Q: The target is a DUF4913 domain-containing protein from Actinomycetes, with this sequence: MSDWGDDELDEGGIEAQPVDVDGDATDDQPAPEPTLYYGSVDEFLREYLRNVYRRKIDGKTRIWAARWWEYDEAVIRIEALWRSWEHLRQDPSTGMSVWWRDHADHHMSVLMDPQGPFAAADATAQENQCSKGQPLPYMPPPAGLFPDVRESADD

The starting minibinder is: EVERIRRMVEAYERAPGPASDDAYFAILLRLYRAAFRAIEEGDKEAVRALHRLKRRLDARYRSSPR

Predicted structure:
């Protein structure tokens, strides 16, 4: 059982392994900012955030407001979530894991806190509640409040 | 209020160095509040002006160096 029998010679064990790369094959891309995937904080909330971050909202342990645009801090936190999402999604290795752990979980915990940014909302209103597994409460904001920043303002 | 926001955006655009996150979100909040009010009042010119200011603000913010 002496088993150092796998003495497979690694005579290539020595590579002087210089890497002779002067590589900057990816040096062609220092300038343009990536195109935004969503055009507004409203699109981001409506099409992504409210659908992927589902929690029971009972008005007691968690609160939310369907008319989210009426709460200044909430709008700004959701905007920050959108902007960080747009940045972090470009890192295919860990970007989304970082976004969920460091941004989404933090800000959503704050937003859903009964003493947080939605504290003035009517937590007993059914429009501000949802069962577990359902998308978070949402109503569309007034048209034109959150323009698509990818488009011309020609309307 | 549109004129006040315009001056804030111009100052933001001219500020030396990297674009400030704090200034961006402060202007953004005022911009959204002004837009909401302009929509309620049916002031379409103000809404269009605020949309143009939002695009300028966003362009400067996105171009900030690392």
């Amino acid at each position: 059982m002496s088993d150092w029998g796998d003495d497979e010679l690694d005579e290539g064990g020595i590579e002087a392994q210089p890497v002779d790369v002067d590589g900057d094959a990816t040096d062609d891309q220092p300038a343009p900012e990536p195109t935004l995937y969503y055009g507004s904080v409203d699109e981001f909330l409506r099409e992504y955030l409210r659908n992927v971050y589902r929690r029971k909202i009972d008005g007691k342990t968690r609160i939310w407001a369907a008319r989210w645009w009426e709460y200044d801090e909430a709008v700004i936190r959701i905007e920050a979530l959108w902007r960080s999402w747009e940045h972090l999604r470009q890192d295919p290795s860990t970007g989304m894991s970082v976004w969920w752990r460091d941004h989404a979980d933090h800000h959503m915990s704050v937003l859903m806190d009964p003493q947080g940014p939605f504290a003035a909302a009517d937590a007993t209103a059914q429009e501000n509640q949802c069962s577990k597994g359902q998308p978070l409460p949402y109503m569309p904001p007034p048209a034109g409040l959150f323009p698509d920043v990818r488009e011309s303002a020609d309307d | 209020e549109v004129e006040r926001i315009r001056r804030m955006v111009e100052a933001y655009e001219r500020a030396p160095g990297p674009a400030s996150d704090d200034a961006y979100f402060a202007i953004l909040l005022r911009l959204y509040r002004a837009a909401f009010r302009a929509i309620e009042e049916g002031d379409k010119e103000a809404v269009r002006a605020l949309h143009r200011l939002k695009r300028r603000l966003d362009a400067r913010y996105r171009s900030s160096p690392r």

A: The structures and binding outcomes here are all computer predictions, not measurements.

Q: What does the swap R52F do to the starting binder?

A: The candidate is predicted to bind worse. Arg52, in the binder's third helix, only grazes target Ala153, and phenylalanine finds no steady partner. Binder Tyr32 even gains packing against target Glu79, so the contacts don't explain the decline. The starting design remains the parent.

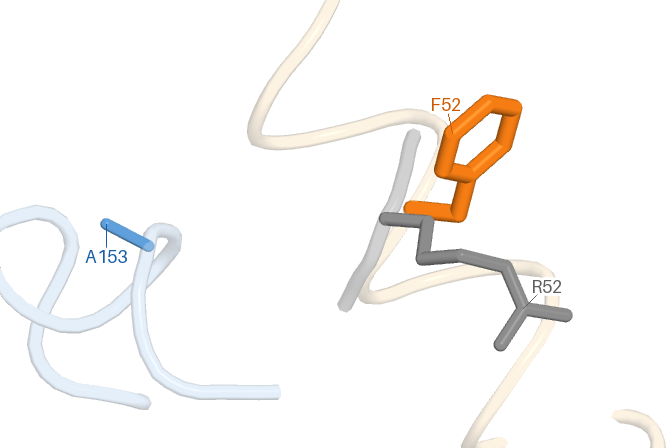
R52F near target Ala153, with the old side chain in gray, the new one in orange and target residues in blue. Only one of the repeated predictions is pictured each time, with dashes for its possible hydrogen bonds; the description keeps to bonds found in a majority of the models.

Q: What about D58T, in the same helix?

A: It is predicted to be very damaging. Binder Asp58 forms a salt bridge with target Arg83, and with threonine the binder has no reliable placement. The negative charge probably matters here, and Asp58 stays.

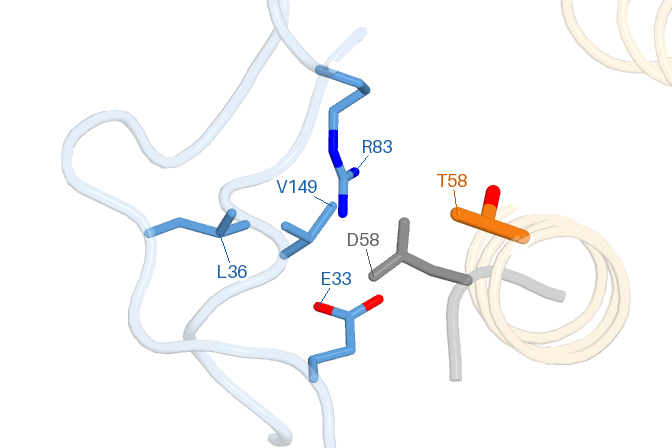
D58T with target Glu33, Leu36, Arg83 and Val149.

Q: How does L28R fare, in the second helix?

A: Binding is predicted to be far weaker. The parent's Leu28 rests against target Ile76 and Glu79, while the candidate cannot be docked with confidence. Despite the nearby glutamate, a long, charged side chain seems a poor substitute for compact nonpolar packing, so leucine is kept.

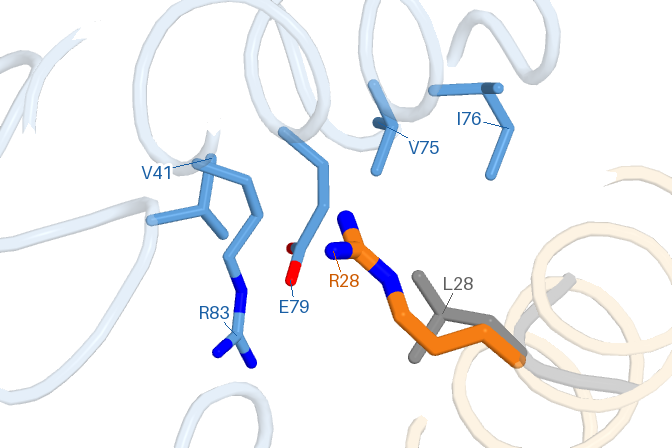
L28R overlaid on the parent's pose, with target Val41, Val75, Ile76, Glu79 and Arg83.

Q: And F25V, a turn away?

A: This swap is predicted to destabilize the complex severely and is dropped. Binder Phe25 lies across Ile76, Glu79 and Ala80 on a target helix. Valine yields no trustworthy arrangement, plausibly because it is too short to cover that surface.

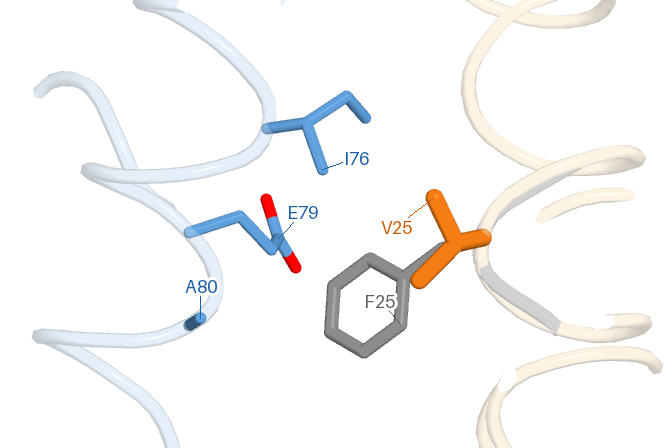
F25V overlaid on the parent's pose, with target Ile76, Glu79 and Ala80.

Q: What happens with R48Q?

A: It is predicted to be tolerated, with no real gain, so the parent stands. Arg48, in the binder's third helix, touches target Asp155, whereas glutamine holds no lasting contact. That touch at the target's tail appears dispensable.

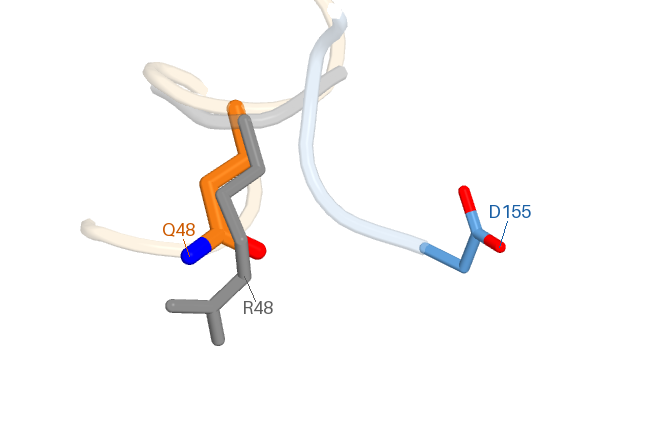
R48Q beside target Asp155.

Q: What does F36W do?

A: This candidate is predicted to bind much more tightly and becomes the parent. In the binder's second helix, Phe36 meets target Trp69, Pro142 and Leu145. Tryptophan keeps Trp69 and Leu145 and trades Pro142 for Glu70, while binder Leu28 loses touch with target Ile76. The larger ring may better fill the space between the target's helix and loop.

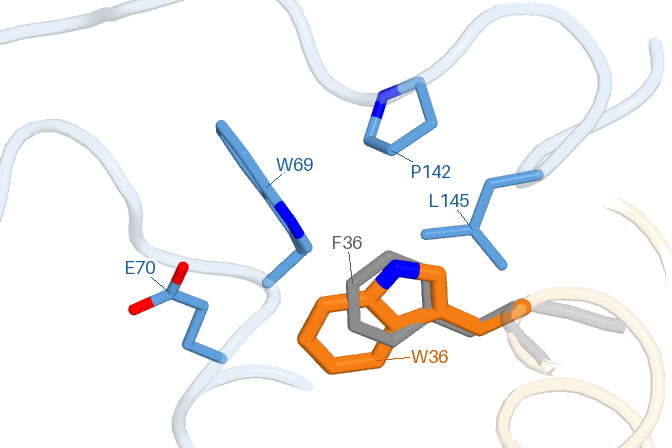
F36W among target Trp69, Glu70, Pro142 and Leu145.

Q: How about Y61D?

A: Far worse binding is predicted, so Tyr61 stays. In the parent, this third-helix residue leans on target Arg83. Aspartate makes no steady contact despite its complementary charge. Binder Leu28 regains target Ile76, but binder Tyr24 loses its hydrogen bond to Arg83, and binder Lys54 and Asp58 slip off target Val149. The ring's reach and flat face probably count for more here than charge.

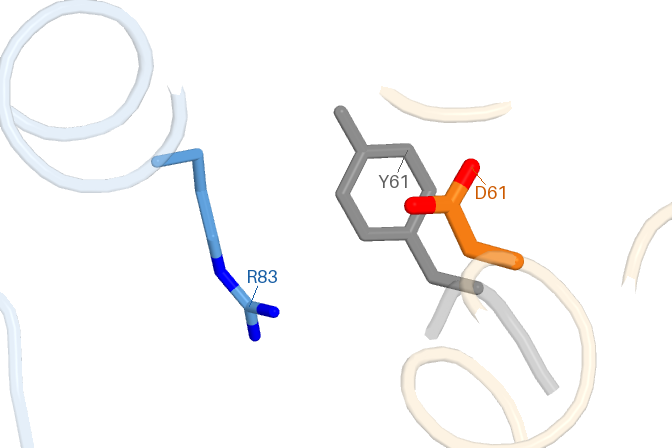
Y61D beside target Arg83.

Q: What comes of F25I?

A: It is predicted to be highly damaging and is set aside. Where binder Phe25 covers target Ile76, Glu79 and Ala80, isoleucine merely brushes Ile76. Among other shifts, binder Tyr24 loses its hydrogen bonds to target Glu79 and Arg83. Glu79 also parts from binder Leu28, pairing with binder Lys54 but sitting near the like-charged Asp58. Together with valine, this suggests that smaller, branched side chains cannot replace the ring.

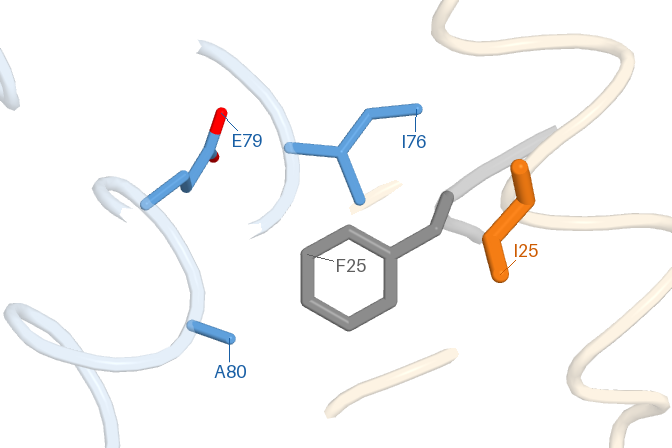
F25I with target Ile76, Glu79 and Ala80.

Q: And A35T?

A: The swap is predicted to be advantageous and is carried forward. Ala35, in the binder's second helix, hardly reaches target Leu145, while threonine settles against it, perhaps thanks to its extra bulk. Binder Tyr32 also meets Leu145 and moves its hydrogen bond from target Glu79 to the backbone of Trp69. Binder Arg55 gains a salt bridge with target Glu151, so the benefit may be partly indirect.

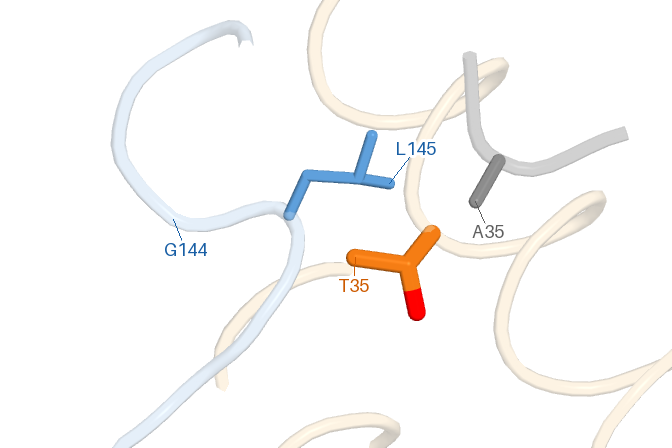
A35T beside target Gly144 and Leu145.

Q: What is the effect of K54L?

A: It is predicted to stabilize the complex, making this candidate the parent. Lys54, in the binder's third helix, lies against target Pro147 and Val149 but puts a positive charge near target Arg83. Leucine keeps both nonpolar contacts and presumably relieves the repulsion. Elsewhere, binder Tyr32 reverts to its earlier contacts, binder Arg55 trades its salt bridge for packing against target Ser152, and binder Arg33 gains a hydrogen bond to the backbone of target Trp69.

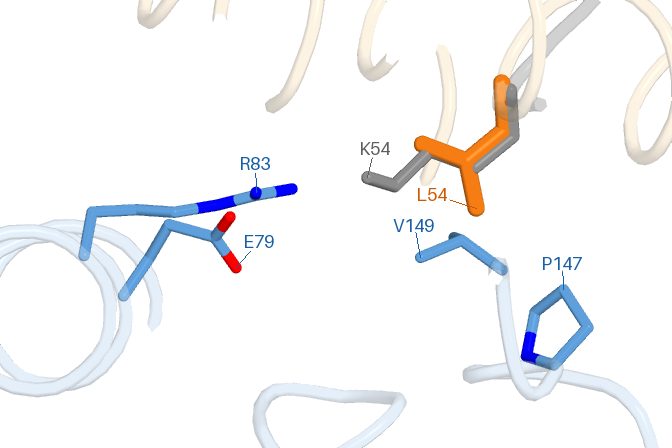
K54L with target Glu79, Arg83, Pro147 and Val149.

Q: How does I39V compare with that parent?

A: Predicted binding is about the same, and isoleucine is retained. Binder Ile39 touches Gly144 and Leu145 in the target's loop, while the shorter valine reaches only Gly144. The lost contact seems to contribute little.

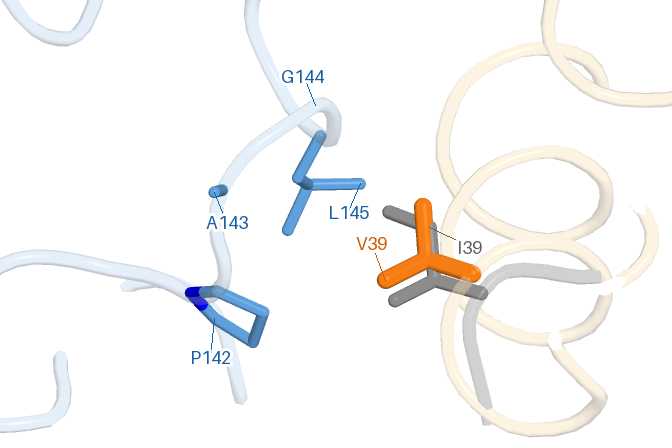
I39V alongside target Pro142, Ala143, Gly144 and Leu145.

Q: What about R55L?

A: The swap is predicted to be neutral, leaving the parent in place. Binder Arg55 hydrogen-bonds to the backbone of target Glu151 and runs along Glu151, Ser152 and Ala153. Leucine gives up that bond and contacts Val149, Ser152 and Ala153, so the charge appears unnecessary.

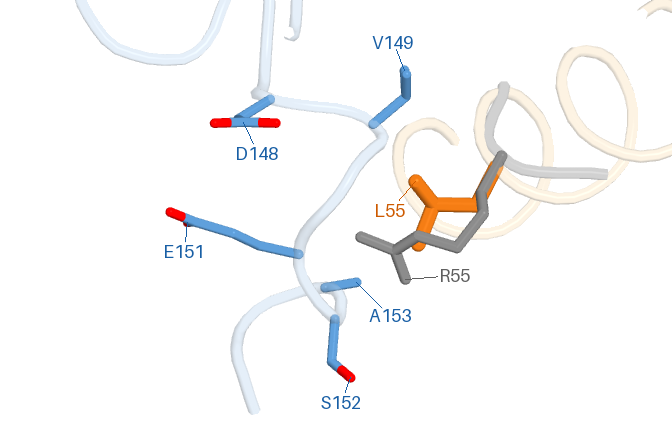
R55L with target Asp148, Val149, Glu151, Ser152 and Ala153.

Q: And L54M?

A: This candidate is predicted to bind about as well as the parent, which keeps Leu54. Methionine holds on to target Pro147 but not Val149. It is also uncharged, which fits the idea that leucine's advantage over lysine comes from removing a charge near target Arg83.

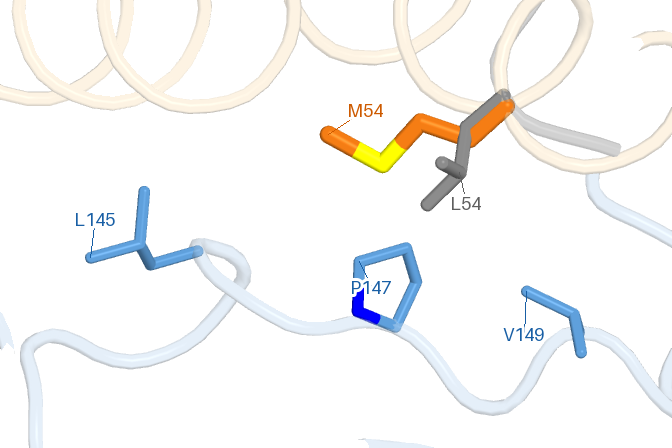
L54M near target Leu145, Pro147 and Val149.

Q: What does W36V do?

A: The candidate is predicted to bind more weakly, so Trp36 stays. Of tryptophan's target partners, Trp69, Glu70 and Leu145, valine keeps only Leu145. Binder Arg33 also loses its hydrogen bond to the Trp69 backbone. Valine is probably too small to span the helix and loop as both aromatic residues do.

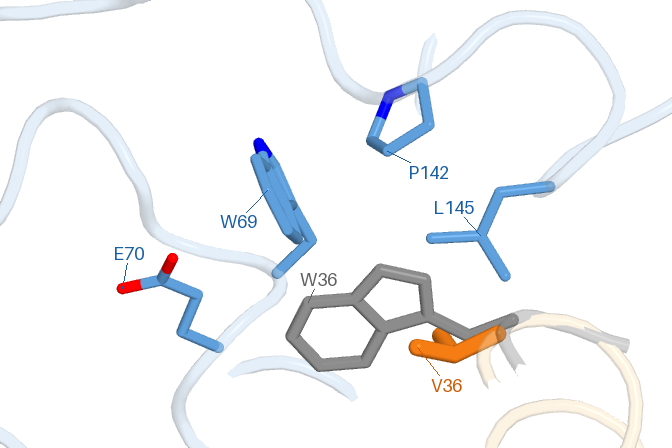
W36V among target Trp69, Glu70, Pro142 and Leu145.

Q: How does R48N fare?

A: Little change in binding is predicted, and the swap is not adopted. In this parent, Arg48 touches target Asp154, while asparagine has no stable partner. As with glutamine, letting go of the target's acidic tail seems to cost little.

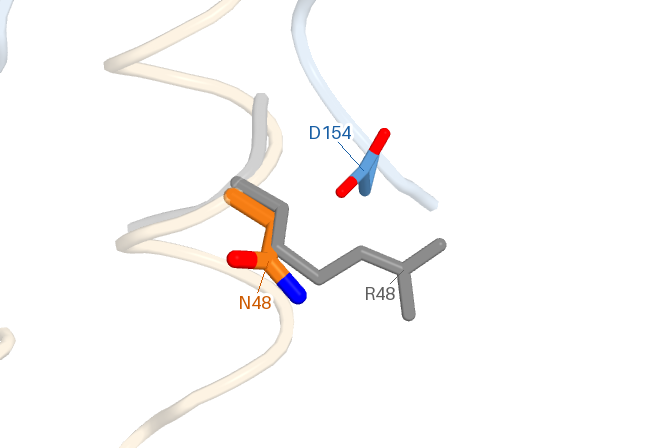
R48N beside target Asp154.

Q: What happens with R55S?

A: It is predicted to be tolerated without improving on the parent, so arginine remains. Serine lacks binder Arg55's hydrogen bond to the target backbone and only skims target Glu151 and Ala153. With arginine, leucine and serine performing alike, this position probably carries little of the interface.

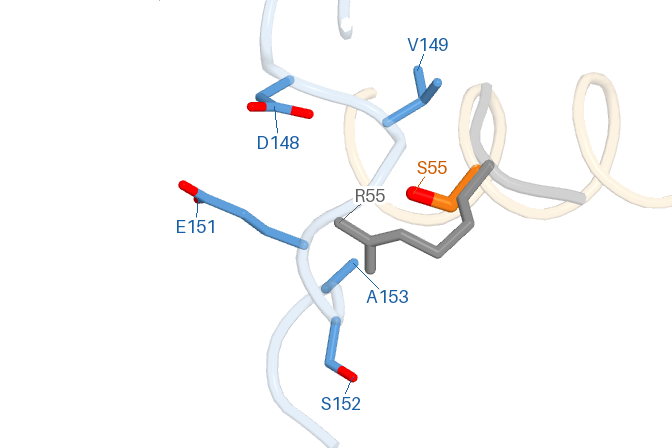
R55S with target Asp148, Val149, Glu151, Ser152 and Ala153.

Q: Which design comes out best overall?

A: The one carrying A35T/F36W/K54L, which is predicted to bind far better than the start and has a confidently modelled interface. Its sequence is: EVERIRRMVEAYERAPGPASDDAYFAILLRLYRATWRAIEEGDKEAVRALHRLLRRLDARYRSSPR

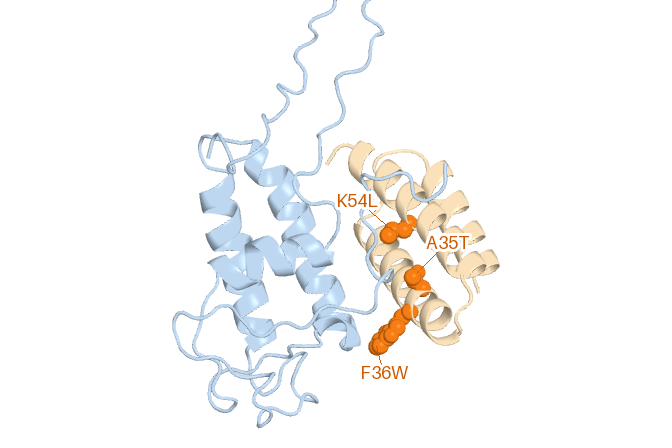
The whole final complex, with the target in pale blue, the binder in pale orange and the A35T/F36W/K54L side chains as orange spheres.

Q: What does this target want from a binder?

A: On the binder's second helix, the predictions favor large aromatic rings: Phe25 across target Ile76, Glu79 and Ala80, and Trp36 between target Trp69 and Leu145. They also favor leucine over arginine at position 28, and threonine over alanine at 35, against target Leu145.

Around target Arg83, they favor binder Asp58 for a salt bridge, Tyr61 for aromatic packing, and an uncharged, nonpolar leucine or methionine at 54, against target Pro147. Binder Tyr24 and Tyr32 supply hydrogen bonds to target Glu79, though no swap tests them.

The predictions argue against small, branched side chains at binder positions 25 and 36, positive charge at 28 or 54, threonine at 58, aspartate at 61 and phenylalanine at 52. Positions 39, 48 and 55 accept the swaps tried with little change in predicted binding.